# Designing a minibinder for Selenomonas cytidine deaminase

The target is cytidine deaminase from Selenomonas.

Target sequence: MVKASRTGFILAKERLFMLNEEIVDSMVRAAMKAMDNAYVPYGGHPVGACALAADGTLYTGVNIENAVARLSVAAAEVAMYRAVADGKREFDGVLVISDFERPFVPNGAVLQLLAEFEVPEVIMVNMEGEIEQADLKKLLPYAREPIENSAHED

Starting binder sequence: MSLRDKLSPATRAVMEVARIPDPAEARRGFARIAERVLAETGSVEEVEDLKEIFEALTRRHERRR

All structures and outcomes here are computed predictions, unverified by experiment.

## Round 1: Isoleucine 53 to glutamate

In what direction, if any, would changing the binder's isoleucine 53 to glutamate move predicted binding? Sharply downward.

Ile53, in the binder's third helix, rests against the target's Arg29, Met32 and Lys33. With glutamate, the model finds no reliable bound arrangement. Although arginine and lysine have positive tips, their stems and the methionine probably form a greasy surface that resists a buried charge. The starting design remains the parent, meaning the best design so far.

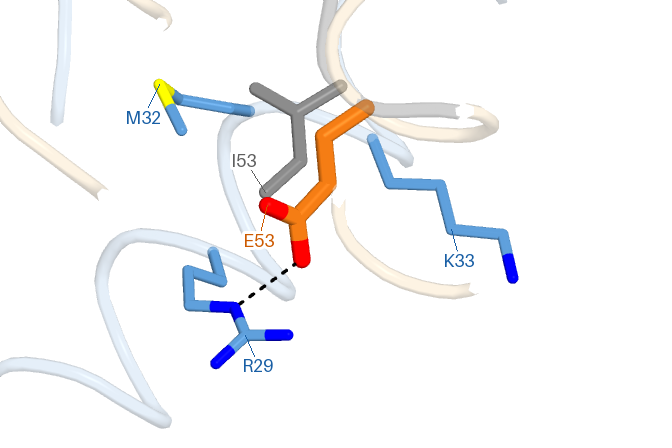
Isoleucine 53 to glutamate, with the old side chain gray, the new one orange, and the target's Arg29, Met32 and Lys33 blue. Only one of the repeated predictions is pictured each time, with dashes for its possible hydrogen bonds; the description keeps to bonds found in a majority of the models.

## Round 2: Lysine 6 to leucine

Does changing lysine 6 to leucine leave affinity where it was? No, predicted affinity increases.

Lys6, in the binder's opening loop, touches the target's Glu21 and Val24 and hydrogen-bonds to its Leu19 backbone. Leucine keeps the packing without that bond, and a distant salt bridge from binder Arg64 to target Asp99 also disappears. A nonpolar neighbor may simply suit Val24 better. Leu6 joins the parent.

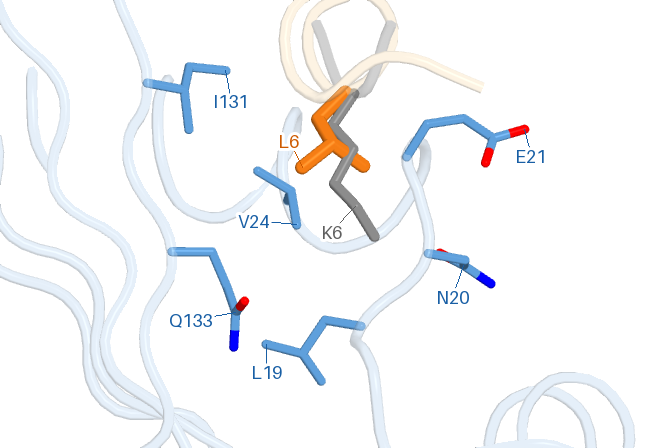
Lysine 6 to leucine, with target residues including Leu19, Glu21 and Val24.

## Round 3: Leucine 3 to isoleucine

How does switching leucine 3 to isoleucine change affinity? It is predicted to lower it.

Leu3, in the same loop, lies along the target's strand at Ile131, Glu132 and Gln133, whereas isoleucine makes no lasting contact. The two are equal in size, so branching nearer the backbone probably spoils the fit. Leu3 stays.

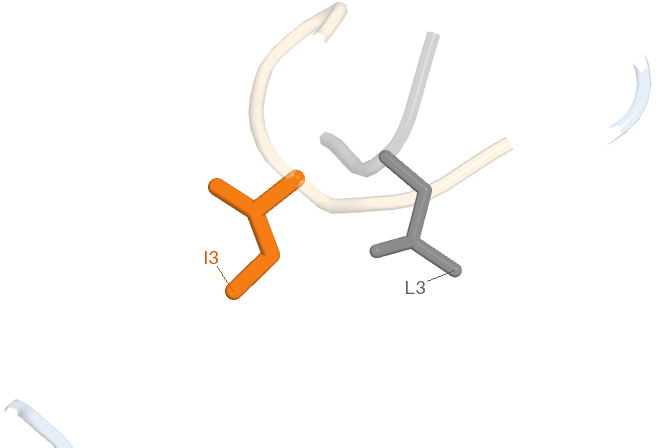
Leucine 3 to isoleucine, with the old binder superimposed on the new pose.

## Round 4: Isoleucine 53 to valine

Which way, if any, would changing isoleucine 53 to valine move modelled binding? Upward.

Valine still meets the target's Arg29, Met32 and Lys33, although binder Ala56 loses touch with target Asp36. The contacts do not explain the gain, but a smaller nonpolar side chain may settle more comfortably here. Val53 is carried forward.

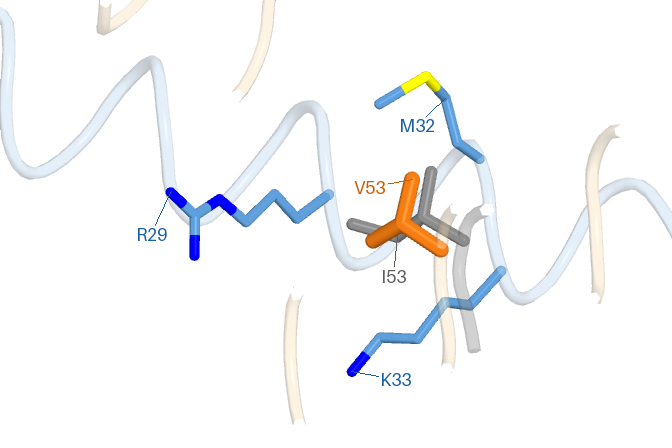
Isoleucine 53 to valine, beside the target's Arg29, Met32 and Lys33.

## Round 5: Serine 8 to methionine

Does changing serine 8 to methionine leave affinity intact? No, predicted affinity drops.

The side chain of Ser8, in the binder's opening loop, hydrogen-bonds to the target's Asp25 and Arg29. Methionine retains only a backbone bond to Asp25 and leans against the target's Glu21, Glu22 and Asp25. This acidic patch probably suits a hydroxyl better than a long greasy chain. The parent keeps Ser8.

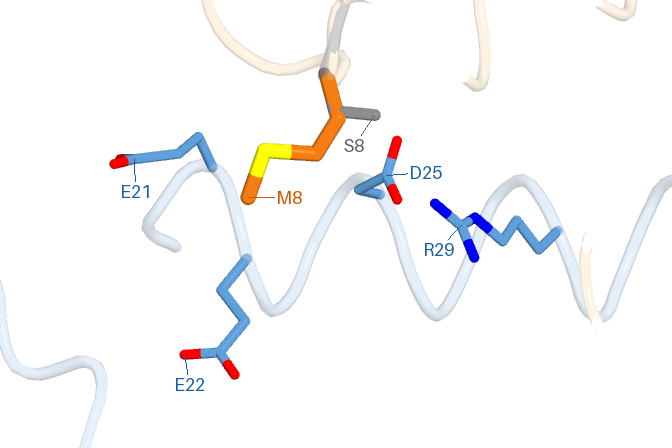
Serine 8 to methionine, with the target's Glu21, Glu22, Asp25 and Arg29.

## Round 6: Arginine 60 to tyrosine

What does changing arginine 60 to tyrosine do to affinity? The model expects it to rise.

From the binder's third helix, Arg60 touches the target's Met35, Asp36 and Pro46 and forms a salt bridge with its Asp99. Tyrosine instead sits against the target's Pro46, Asp99 and Met127 and hydrogen-bonds to Asp99. Its ring plausibly covers nonpolar surface while its hydroxyl satisfies the acid.

Elsewhere, binder Leu7 and Met15 reach target Gly129, and binder Arg64 bonds to the backbone of target Gly44, while the binder's Arg19 and Leu57 lose some packing. Tyr60 enters the parent.

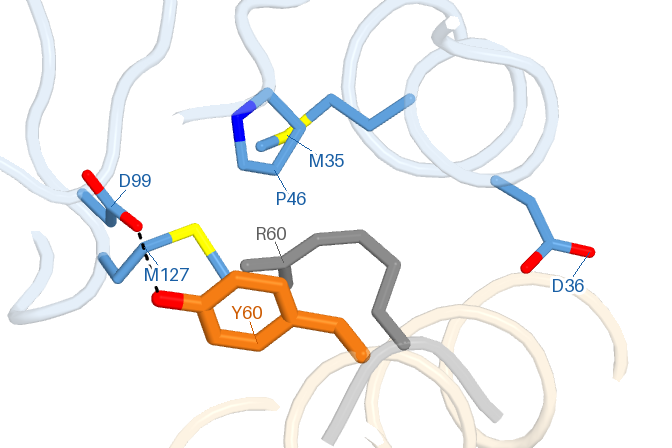
Arginine 60 to tyrosine, among the target's Met35, Asp36, Pro46, Asp99 and Met127.

## Round 7: Glutamate 52 to aspartate

In what direction, if any, would changing glutamate 52 to aspartate move predicted binding? It stays roughly put.

Glu52, in the binder's third helix, forms a salt bridge with target Lys33. The shorter aspartate touches that lysine but loses the bridge, which suggests the pairing adds little. Glu52 is retained.

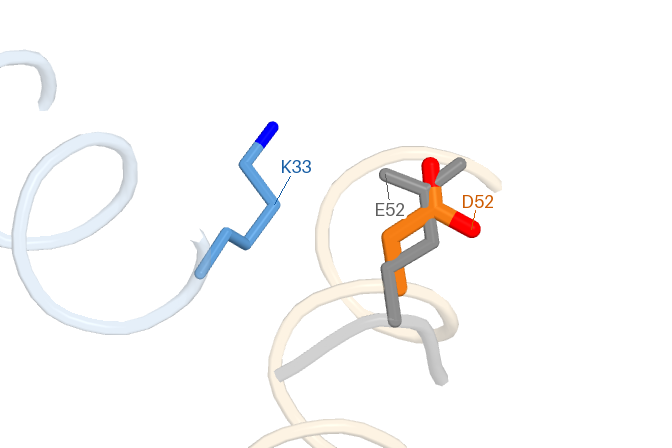
Glutamate 52 to aspartate, next to the target's Lys33.

## Round 8: Glutamate 46 to aspartate

Does changing glutamate 46 to aspartate preserve affinity? Yes, computed affinity is essentially intact.

Either acid at this third-helix position pairs with target Arg29, so side-chain length seems to matter little. Binder Arg19 also regains packing against target Glu128, without evident benefit. The parent is unchanged.

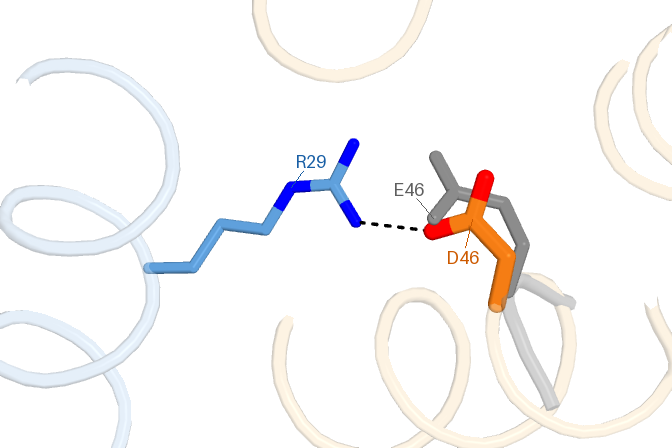
Glutamate 46 to aspartate, next to the target's Arg29.

## Round 9: Arginine 64 to lysine

How does switching arginine 64 to lysine change predicted affinity? It leaves it about the same.

Near the end of the binder's third helix, Arg64 bonds to the target's Gly44 backbone, touches its Pro46 and forms a salt bridge with its Asp99. Lysine keeps only the bridge, and binder Met15 slips from target Gly129. The lost contacts appear dispensable, but with no gain, Arg64 stays.

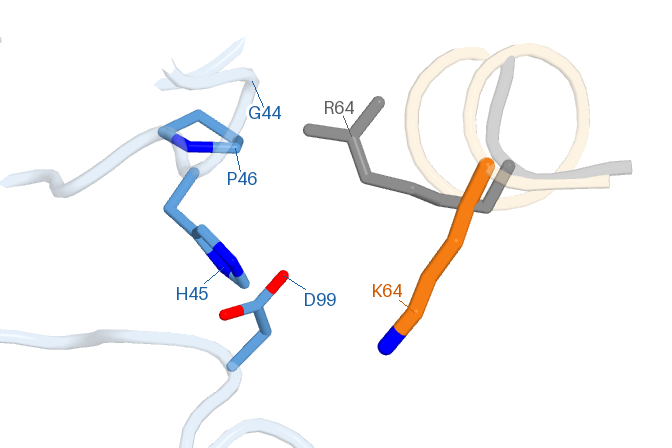
Arginine 64 to lysine, with the target's Gly44, His45, Pro46 and Asp99.

## Round 10: Threonine 11 to glutamine

Where, if anywhere, would changing threonine 11 to glutamine take modelled binding? Far downward.

Thr11, in the binder's first helix, hydrogen-bonds to the target's Asp25 and Arg29. Glutamine merely touches Asp25. Binder Ser8 also loses its bond to Arg29, and the binder's Leu3 and Arg64 let go of the target's Gln133 and Gly44, respectively. Glutamine is polar too, but probably too long for this close network. Thr11 remains.

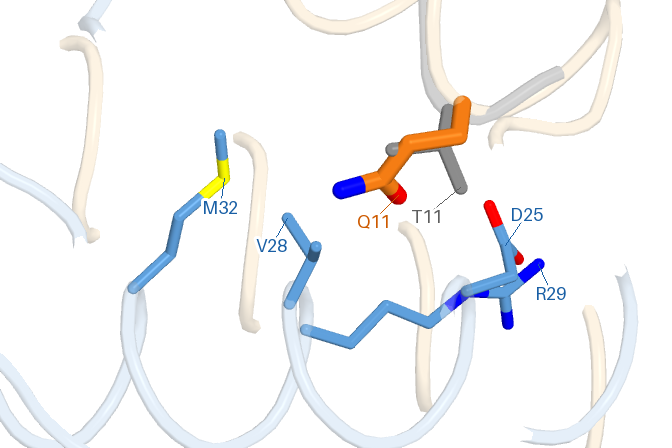
Threonine 11 to glutamine, with the target's Asp25, Val28, Arg29 and Met32.

## Round 11: Alanine 24 to glutamate

Does changing alanine 24 to glutamate leave affinity intact? Yes, the prediction is about the same.

Neither residue at this position in the binder's second helix makes sustained contact with the target, which likely explains the tolerance. Binder Met15 parts from target Gly129 at no apparent cost. The replacement is not carried forward.

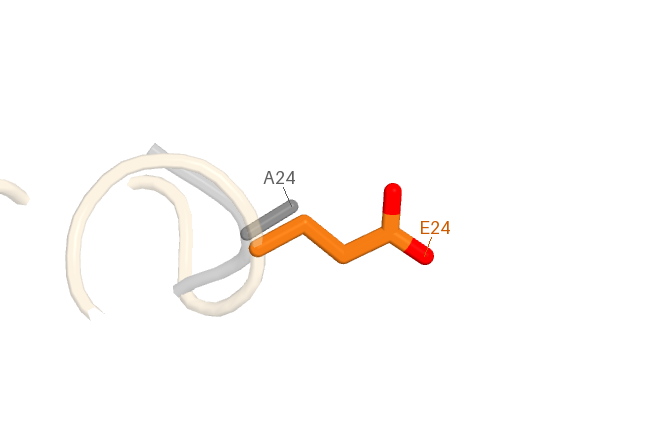
Alanine 24 to glutamate, with no target residue near enough to show.

## Round 12: Valine 53 to glutamine

How does changing valine 53 to glutamine affect affinity? It is expected to lower it greatly.

Of valine's target partners, Arg29, Met32 and Lys33, glutamine keeps only Met32. Binder Arg64 also loses its bond to target Gly44. Together with the glutamate result, this suggests that a longer polar side chain fits poorly here even when uncharged. Val53 stays.

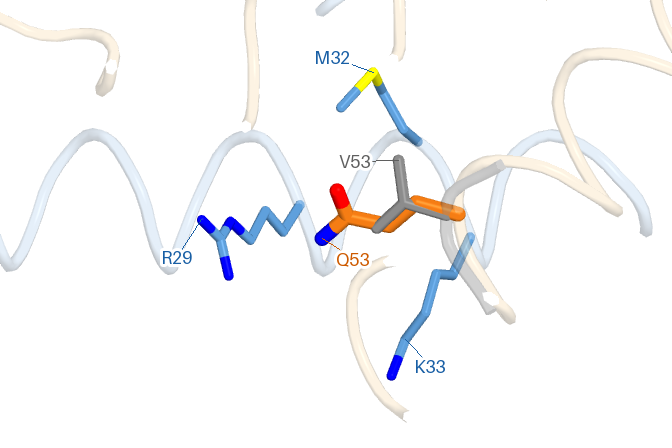
Valine 53 to glutamine, beside the target's Arg29, Met32 and Lys33.

## Round 13: Leucine 7 to lysine

In what direction, if any, would changing leucine 7 to lysine move predicted binding? In no clear direction.

Leu7, in the binder's opening loop, nestles against the target's Val28, Gly129 and Ile131. Lysine turns to target Glu21 instead, and the binder's Leu3, Leu6 and Ser8 lose contacts. However, binder Arg4 gains a salt bridge to Glu21, plus packing and a backbone hydrogen bond with Ile131, so the loop may compensate by rearranging. The parent is unchanged.

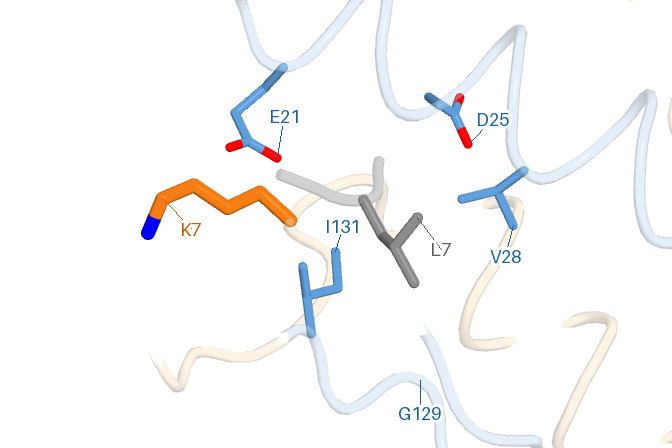
Leucine 7 to lysine, with target residues including Glu21, Val28, Gly129 and Ile131.

## Round 14: Leucine 7 to isoleucine

Does changing leucine 7 to isoleucine leave affinity where it was? No, modelled affinity increases.

Of leucine's target contacts, isoleucine keeps only Val28. Binder Ser8 loses its bond to target Arg29, and binder Met15 leaves target Gly129. In exchange, target Asp25 gains a backbone-to-backbone hydrogen bond with binder Leu6 and packing from Ser8. The branching may seat the loop better against the target's helix. Ile7 joins the parent.

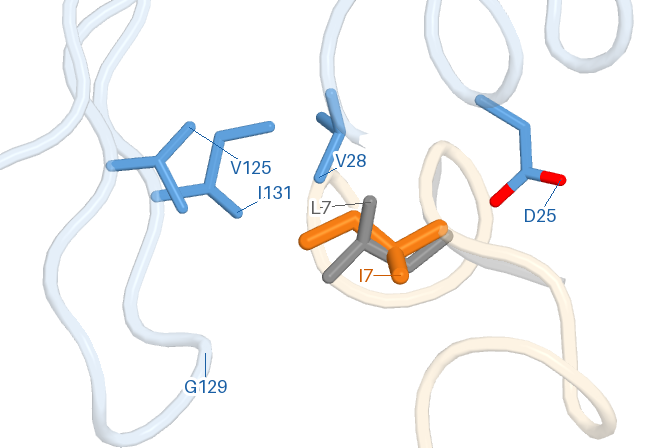
Leucine 7 to isoleucine, with target residues including Asp25, Val28, Gly129 and Ile131.

## Round 15: Arginine 59 to proline

What does changing arginine 59 to proline do to predicted affinity? It lowers it.

Arg59, in the binder's third helix, forms a salt bridge with target Asp36. Proline still touches that acid but has no charge to pair with it, and binder Ala56 shifts from Asp36 to target Lys33. Proline also tends to distort helices, so both charge and shape may contribute. Arg59 is kept.

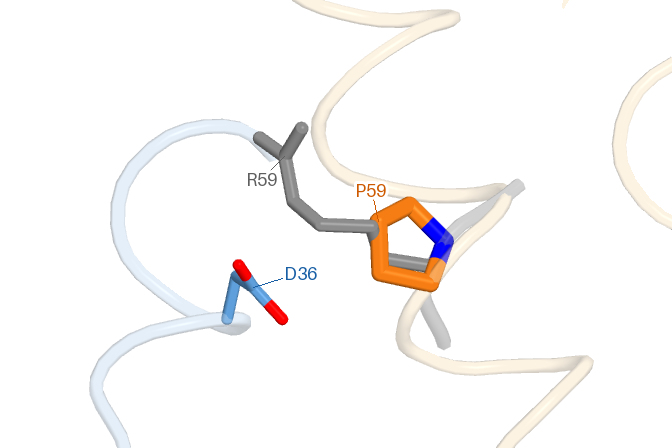
Arginine 59 to proline, next to the target's Asp36.

## Round 16: Leucine 57 to aspartate

Which way, if any, would changing leucine 57 to aspartate move computed binding? Downward.

Leu57, in the binder's third helix, lies against the target's Met32 and Met127, while aspartate reaches only Met32. Binder Leu6 loses its backbone bond to target Asp25, and binder Ala56 leaves target Asp36. A short charged group is probably a poor partner for the methionines. Leu57 stays.

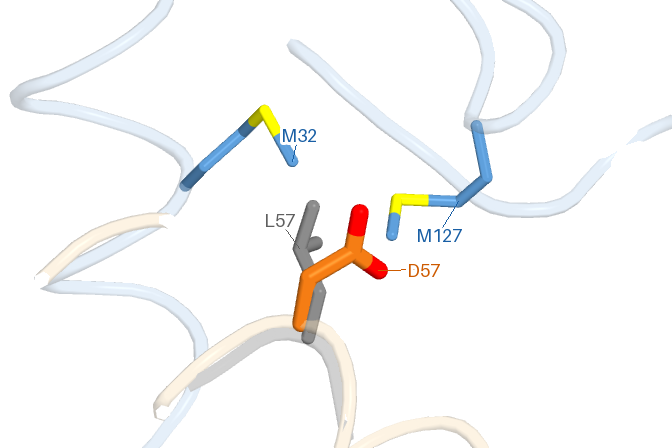
Leucine 57 to aspartate, beside the target's Met32 and Met127.

## What the predictions favor

The best design comes from round 14 and is predicted to bind far better than the start. It combines lysine 6 to leucine, leucine 7 to isoleucine, isoleucine 53 to valine and arginine 60 to tyrosine.

Final binder sequence: MSLRDLISPATRAVMEVARIPDPAEARRGFARIAERVLAETGSVEEVEDLKEVFEALTRYHERRR

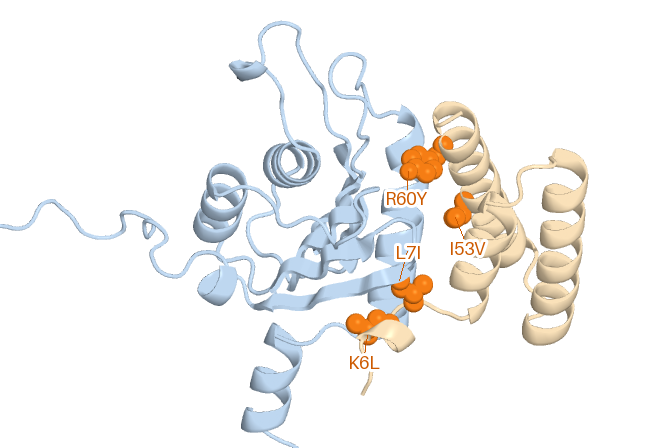
The final complex, with the target pale blue, the binder pale orange and side chains that differ from the start as orange spheres.

The predictions favor a nonpolar center, with the binder's Val53 and Leu57 covering target Met32, and Tyr60 offering a ring and a hydroxyl to the target's Pro46, Met127 and Asp99. Near target Asp25 and Arg29, they favor the small hydroxyl side chains of binder Ser8 and Thr11. In the binder's opening loop, the preferred shape depends on the site: leucine at 3 and 6, isoleucine at 7.

Binder positions 46, 52 and 64 tolerate the charge-preserving replacements tried, and position 24 accepts glutamate. The predictions argue against polar or acidic residues at binder position 53, an acid at 57, long side chains at 8 and 11, and proline in place of the salt-bridging Arg59.